# A Nanobody on a CesT-Family Chaperone: Reading the Interface One Side Chain at a Time

Let's begin with the target: a CesT family type III secretion system chaperone from Endozoicomonadaceae, possibly a single domain of the full protein. Chaperones of this kind hold bacterial effector proteins ready for secretion.

Target sequence: MSFKNLMHSFARQNNLEELDFRDNKYHLVLDDLVRLTCFQANGECYFHGILAPLPKDPSTREDLLVRLLKTSLALMQSQRVILCIEPDGLNLGLYLTRPLQGLDETMLTTALVEYVNGFEIFKKEVDRDGSQHHPGLMMLP

The binder was a nanobody, a single antibody domain with three variable loops, CDR1 to CDR3.

Starting binder sequence: QVQLVETGGGLVQPGGSLRLSCTASGFDSSKNPMTWYRQAPGKQRELVAVITPINGKTNYTDSVRGRFTISRDNTKNMVYLQMNSLKPEDTAVYYCNVNIRSSWGQGTQVTVSS

The predicted pose of the binder on its target:
């Protein structure tokens, strides 16, 4: 099944009928809470989204990164979400990948559910230190 | 408003069975993927099972595959988790969720102890 056909099956299965395809990526907004892209590269399907800006203050940034790395370890045993610093050096990103070989719409739905759960766990950790990123306020682009 | 209420938890011996129920209101569970999660003390919440909306296909985390079964009753807007061959490692608070909607119930405690 082509990736395009897989994405159409996935969208129909999950009632996501308005896929926004731009720049070789499918752009999704889930209940106004999580903005993400889904795309293929190098035989893999990717989910990707921006978690939060990196704090400018070095002390605050270091404390956050330590807490997020501990959270990454805790999730690694049950979920394979990947925390990273974006190429711009200004933002934290969250990725999840699955091999395209044998991937069907049910497996892709499972991956989406896992990605959103991981995103929420990391976002809760970002917000725990009293940052300006309250869950209801995170809708600022 | 979205509400999710989990029931059916309890204390059970290893090898036993429990059936968890999730009553959903404020949304149509037949149009959303529904999930069961669990959270053991001191651990992060982890995925247990998924059921897809339209074709009703299921998937499970490896540690429960073959032992747990997720199902739904769309006429009652309910989701179930049948848990068989329970192990001490299954001890946790279990939550159901519409994962693309950030709403969580109070969960239901499952304790597997001899």
């Amino acid at each position: 099944m082509s990736f395009k056909n897989l994405m159409h099956s996935f969208a129909r299965q999950n009632n996501l009928e308005e896929l926004d395809f731009r720049d070789n990526k499918y752009h999704l907004v889930l209940d106004d809470l999580v903005r993400l892209t889904c795309f293929q590269a190098n035989g893999e399907c990717y989910f990707h989204g921006i978690l939060a800006p990196l704090p400018k203050d070095p002390s605050t940034r270091e404390d956050l990164l330590v807490r997020l790395l501990k959270t990454s370890l805790a999730l690694m045993q049950s979920q394979r979400v990947i925390l990273c610093i974006e190429p711009d050096g200004l933002n934290l990103g969250l990725y999840l990948t699955r091999p395209l070989q044998g991937l069907d719409e049910t497996m892709l739905t499972t991956a989406l559910v896992e990605y959103v759960n991981g995103f929420e766990i990391f976002k809760k950790e970002v917000d725990r230190d009293g940052s300006q990123h309250h869950p209801g306020l995170m809708m600022l682009p | 408003q979205v509400q999710l209420v989990e029931t059916g938890g309890g204390l059970v011996q290893p090898g036993g069975s429990l059936r968890l129920s999730c009553t959903a209101s404020g949304f149509d569970s037949s149009k959303n993927p529904m999930t069961w999660y669990r959270q053991a003390p001191g651990k992060q919440r982890e995925l247990v099972a998924v059921i897809t909306p339209i074709n009703g296909k299921t998937n499970y985390t490896d540690s429960v595959r073959g032992r747990f079964t997720i199902s739904r009753d769309n006429t009652k807007n309910m989701v179930y988790l049948q848990m068989n061959s329970l192990k001490p490692e299954d001890t946790a608070v279990y939550y159901c969720n519409v994962n693309i909607r950030s709403s969580w119930g109070q969960g239901t405690q499952v304790t597997v102890s001899s």

Residue numbers simply count along each chain, so they won't match standard antibody schemes. And please keep one thing in mind: every structure and every verdict on binding here was computed, and none was measured.

## The site and the starting contacts

The site on the target was mostly helical. One stretch ran from Thr106 to Ile121, with Arg12 to Asn14 and Thr71 to Leu75 nearby. Leu30 came from a strand, and Asp31 and Gln79 from loops. So the surface mixed greasy residues (Leu30, Leu112, Val113), small polar threonines and a few acids.

In the starting model, the binder's CDR2 lay over target residues Gln13, Thr106, Thr109 and Thr110. CDR3 reached Leu30, Asp31, Leu112 and Val113. Framework residues Tyr37, Gln44, Arg45 and Leu47 covered the rest, around Leu75, Gln79, Val113, Glu114 and Asn117.

Each round below tried one replacement on the best design so far.

## CDR2 over the threonines

The opening round was V50S, in CDR2. Annotation for V50S: predicted to be strongly affinity-reducing, so the best design so far stayed as it was. Val50 had only grazed the target's Thr110 and Val113. With serine there, the model no longer settled on one way of docking. Serine is smaller and more polar, which may suit the spot beside Val113 less well, though such a light contact doesn't fully explain so large a drop.

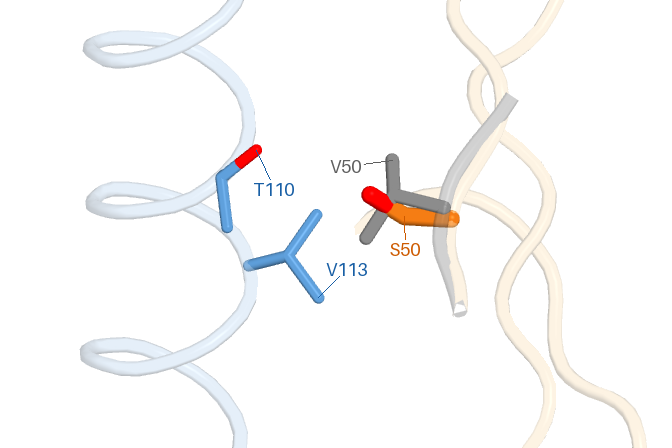
V50S, with serine (orange) laid over the old valine (gray) in the earlier design's pose, near target residues Thr110 and Val113 (blue). The close-ups each come from a single predicted structure, whose polar contacts are dashed; the description keeps to bonds found in a majority of the models.

Next came T52W, also in CDR2. Carrying T52W, the binder was probably a much weaker binder than the best design so far, and the replacement was dropped. Thr52 had hydrogen-bonded to the target's Gln13 and rested against Gln13, Thr106 and Thr109. With tryptophan, no dependable docked arrangement came out of the model. The likely reason is size: a large aromatic ring took the place of a small side chain in close contact with three residues.

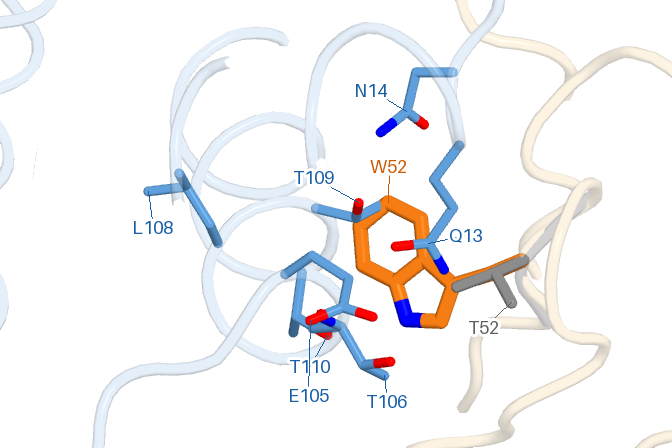
T52W, laid onto the earlier design's pose, with target residues including Gln13, Thr106 and Thr109.

The same position then received T52R. The T52R variant's affinity for the target was estimated to be far lower than that of the best design so far, which again stood. Thr52's contacts with Gln13, Thr106 and Thr109 had no reliable counterpart in the new model. Arginine is charged where tryptophan is not, but both are much bulkier than threonine, so size remains the simplest shared explanation.

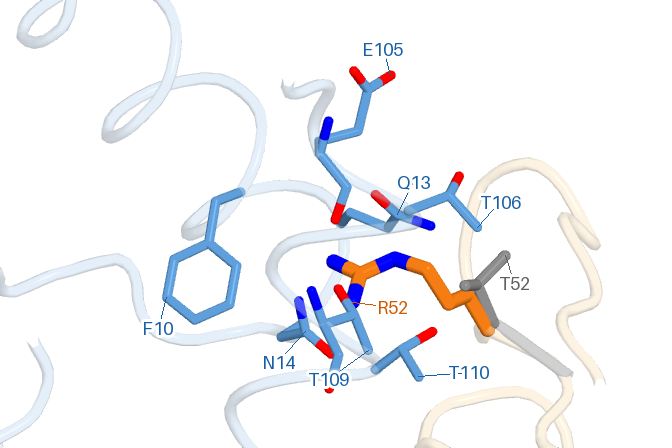
T52R, laid onto the earlier design's pose, with target residues including Gln13, Glu105, Thr106 and Thr109.

## CDR3 between an acid and a greasy patch

Over to CDR3, and R101E. In the prediction, R101E rendered the binder far less potent at binding the target, and Arg101 was kept. That arginine had formed a salt bridge with the target's Asp31. Glutamate reversed the charge, setting a negative side chain opposite a negative residue, and the predicted docking lost its definition. Repulsion between the two acids is a reasonable inference.

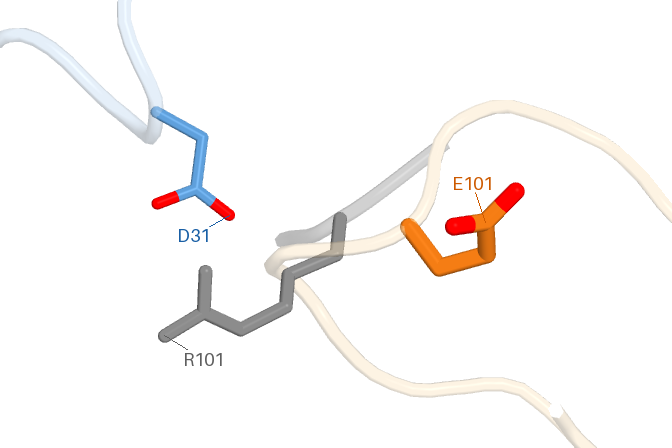
R101E, laid onto the earlier design's pose, beside the target's Asp31.

One residue back, the replacement was I100E. Grafting I100E onto the best design so far was predicted to loosen its grip on the target severely, so it was not kept. Ile100 had sat against Leu30 and Leu112, two greasy target residues. With glutamate, the model gave no trustworthy placement. A charged side chain is costly to bury against greasy neighbours, which probably accounts for the loss.

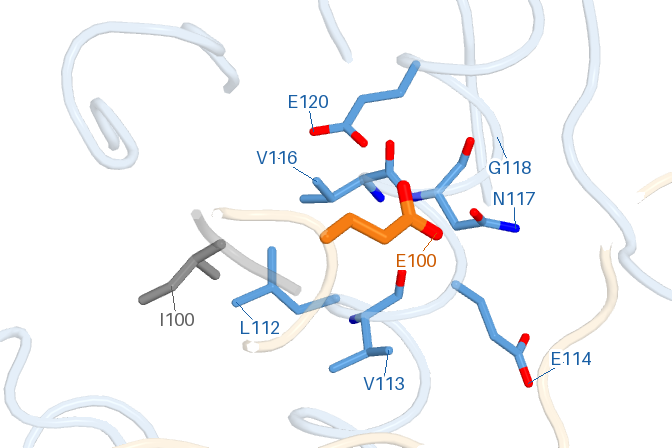
I100E, laid onto the earlier design's pose, with target residues including Leu112, Val113 and Glu120.

## Position 54 in CDR2, position 99 in CDR3

Back in CDR2, the next round was I54V. Computed for I54V: tighter binding to the target, by a clear margin, and valine was carried forward. Both the old isoleucine and the new valine rested against Gln13. Elsewhere, the binder's Ser102 came to lie against Glu120, while Arg45 lost a backbone hydrogen bond to Gln79 and Thr52 lost its hydrogen bond to Gln13. That is a mixed ledger, and it doesn't explain the gain. What we can say is that a slightly smaller greasy side chain suited this spot in the model.

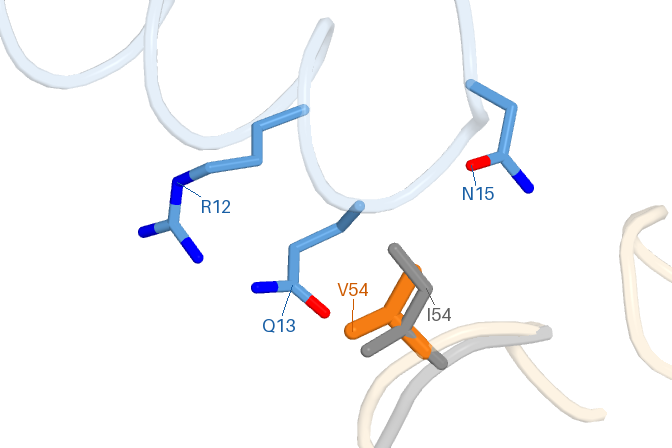
I54V, with target residues Arg12, Gln13 and Asn15.

In CDR3, the replacement was N99L. Annotation for N99L: predicted to be affinity-enhancing, again clearly, and leucine joined the best design so far. Asn99 had rested against the target's Val113. Leu99 touched both Val113 and Leu112, and the binder's Pro33 also picked up contact with Asn14. The likeliest reason is that a nonpolar side chain covered more of this greasy patch than asparagine had.

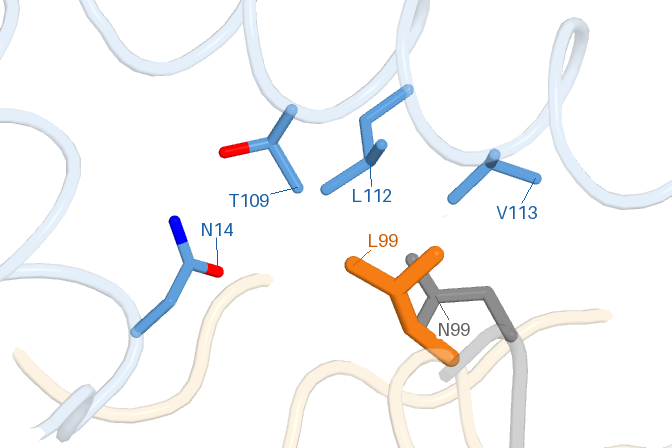
N99L, with target residues Asn14, Thr109, Leu112 and Val113.

## Beside Asp31, and along the edge of CDR2

Position 101 came up again, this time as R101Y. Carrying R101Y, the binder was probably no different a binder from the best design so far, so arginine stayed. By this stage Arg101 only brushed the target's Asp31, and tyrosine did much the same. Tyrosine is uncharged, so unlike glutamate it brought no repulsion to the acid.

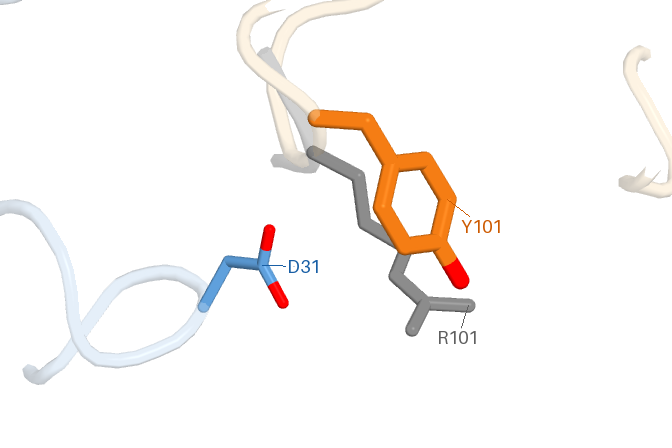
R101Y, beside the target's Asp31.

In CDR2, N55H followed. The N55H variant's affinity for the target was estimated to be close to that of the best design so far, and it was not adopted. Asn55 had hydrogen-bonded to Gln13 and rested against it; histidine held no lasting contact with the target. The model evidently put little value on that polar contact.

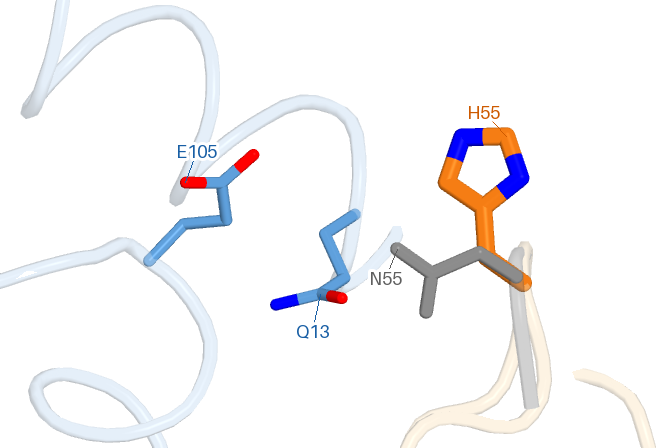
N55H, with target residues Gln13 and Glu105.

The same residue was then replaced in N55D. By the model's estimate, N55D rendered the binder neither more nor less potent at binding the target, and asparagine remained. The contact with Gln13 went again, and this time the new side chain sat near Glu105, which carries the same negative charge. Any repulsion was apparently too weak at this spot to change the verdict.

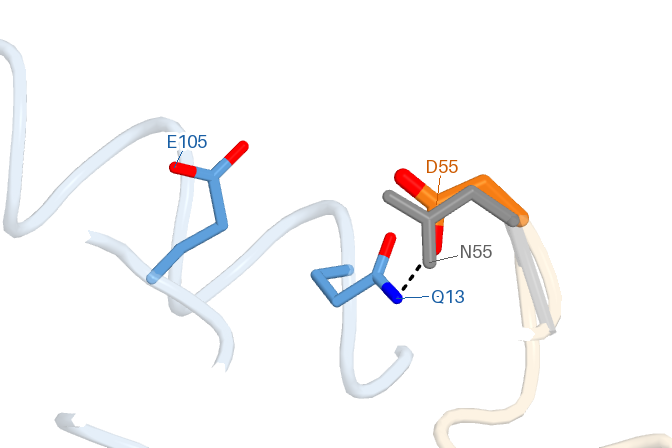
N55D, with target residues Gln13 and Glu105.

Still in CDR2, the next replacement was T58V. Grafting T58V onto the best design so far was predicted to leave its grip on the target essentially unchanged, and it went no further. Thr58 had just reached Thr106, and Val58 did the same. The two side chains are close in size, and with so little contact, losing a hydroxyl probably mattered little.

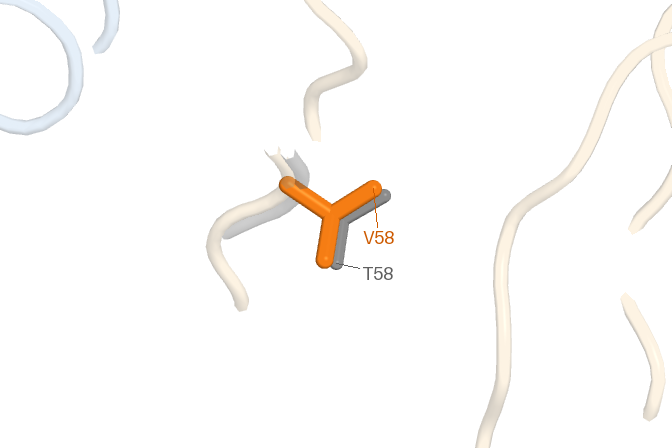
T58V, at a position with no target residue close enough to be drawn.

Then CDR3 once more, with R101T. Computed for R101T: practically unaltered binding to the target, and Arg101 stayed in place. The faint touch on Asp31 disappeared altogether with the shorter threonine. Like tyrosine, threonine is neutral, so it too avoided setting a negative charge against that acid.

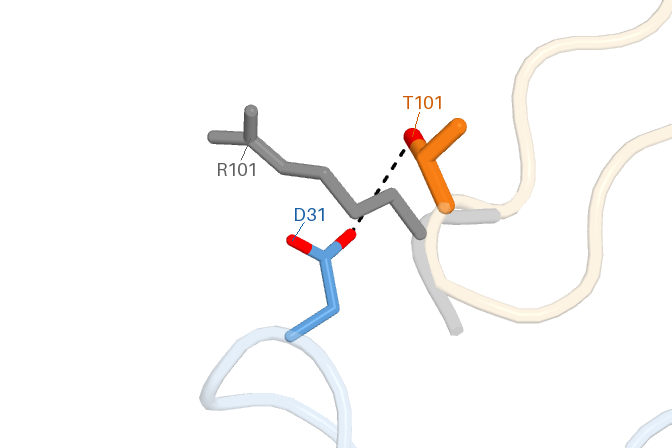
R101T, beside the target's Asp31.

## The CDR2 turn, CDR1 and the Thr110 contact

G56D was the next replacement, in CDR2. Annotation for G56D: predicted to be affinity-enhancing by a clear margin, and aspartate was carried forward. Neither Gly56 nor Asp56 held any lasting contact with the target. Around them, Asn59 came to rest against Thr110, while Pro53 and Asn55 drew away from Gln13. These contacts don't settle why the design improved, and I'd leave it open.

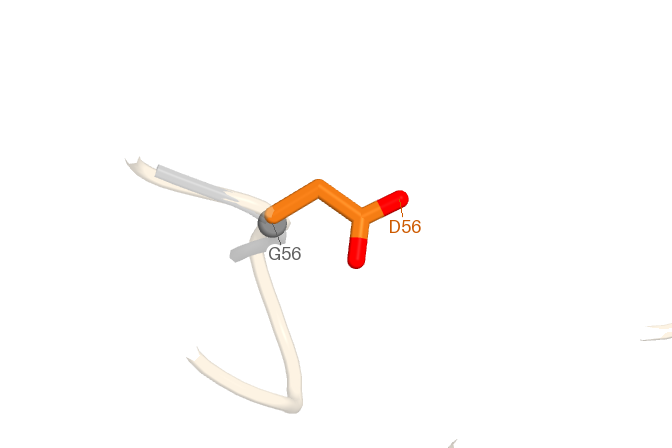
G56D, at a position with no target residue close enough to be drawn.

In CDR1, the round was D28T. Carrying D28T, the binder was probably much the same binder as the best design so far, which was left alone. Neither aspartate nor threonine made lasting contact with the target here. Trading a charged residue for a neutral one this far from the surface would be expected to matter little.

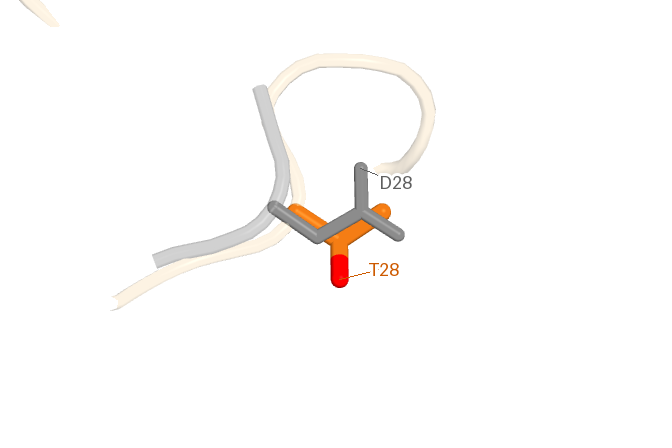
D28T, at a position with no target residue close enough to be drawn.

N59V returned us to CDR2. The N59V variant's affinity for the target was estimated to be far lower than that of the best design so far, and Asn59 was kept. The asparagine had both hydrogen-bonded to Thr110 and rested against it. Valine kept the second contact but lost the first, since its side chain cannot hydrogen-bond. Pro53 regained Gln13, and Glu46 let go of Ser78. The missing hydrogen bond is the likeliest culprit.

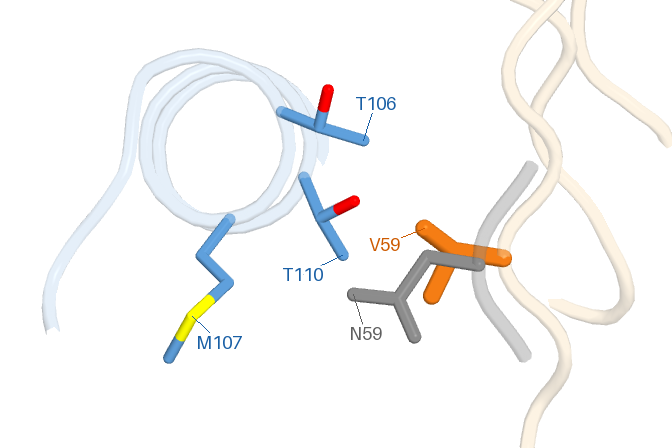
N59V, with target residues Thr106, Met107 and Thr110.

Position 99 was then revisited with L99T. As modelled, L99T rendered the binder neither more nor less potent at binding the target, and leucine stayed. Threonine still reached both Leu112 and Val113. Nearby, new hydrogen bonds ran from Asn32 to Asn15 and from Thr52 to Thr106, and Pro53 met Gln13 as Val54 left it. Keeping both greasy neighbours covered may be why so little changed.

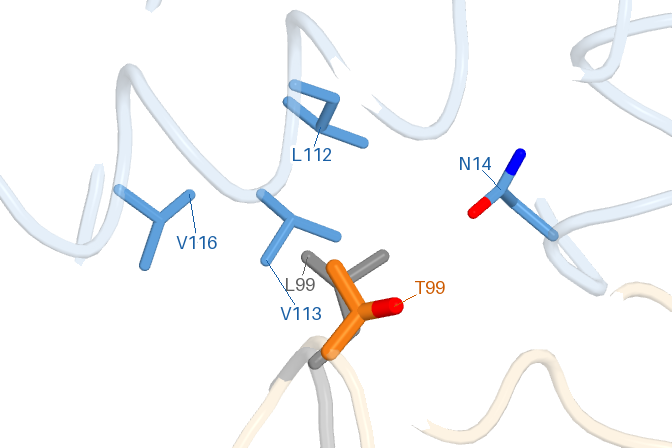
L99T, with target residues Asn14, Leu112, Val113 and Val116.

## The finished interface

The overall best was therefore the starting nanobody with I54V, N99L and G56D, predicted to bind far more strongly than the start.

Final binder sequence: QVQLVETGGGLVQPGGSLRLSCTASGFDSSKNPMTWYRQAPGKQRELVAVITPVNDKTNYTDSVRGRFTISRDNTKNMVYLQMNSLKPEDTAVYYCNVLIRSSWGQGTQVTVSS

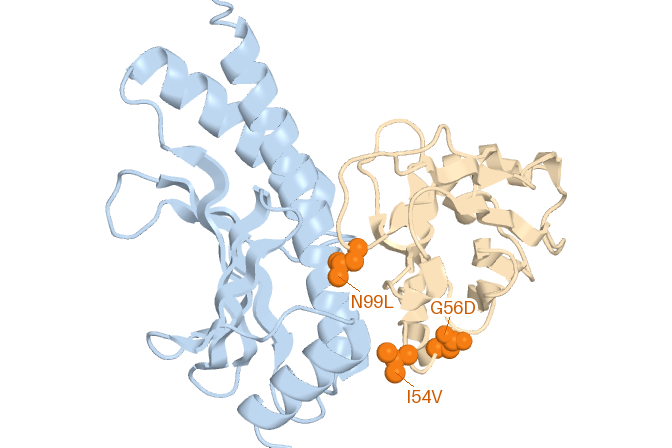
The whole final complex, target in pale blue and binder in pale orange, with the side chains that differ from the start as orange spheres.

## What this target wants from a binder

The predictions favored a greasy CDR3 against Leu30, Leu112 and Val113. Position 100 should stay nonpolar, since glutamate there was heavily penalized. Position 99 did well with leucine, and threonine matched it, so reaching both Leu112 and Val113 seems to count for more than one exact side chain.

In CDR2, position 52 favored small threonine over two bulky replacements, and position 50 favored valine over serine. Position 54 preferred valine to isoleucine. Position 59 needed a side chain that can hydrogen-bond to Thr110; touching it was not enough.

Beside Asp31, avoid a negative charge at position 101. Neutral residues did as well as arginine there, though they were tried on a later design than glutamate was. Positions 28, 55 and 58 tolerated the changes tried, and aspartate at 56 helped for reasons the contacts don't show.

Framework residues Tyr37 and Arg45 held Val113, Asn117 and Glu120 in the final model. They were never varied, so keeping them is prudent rather than proven.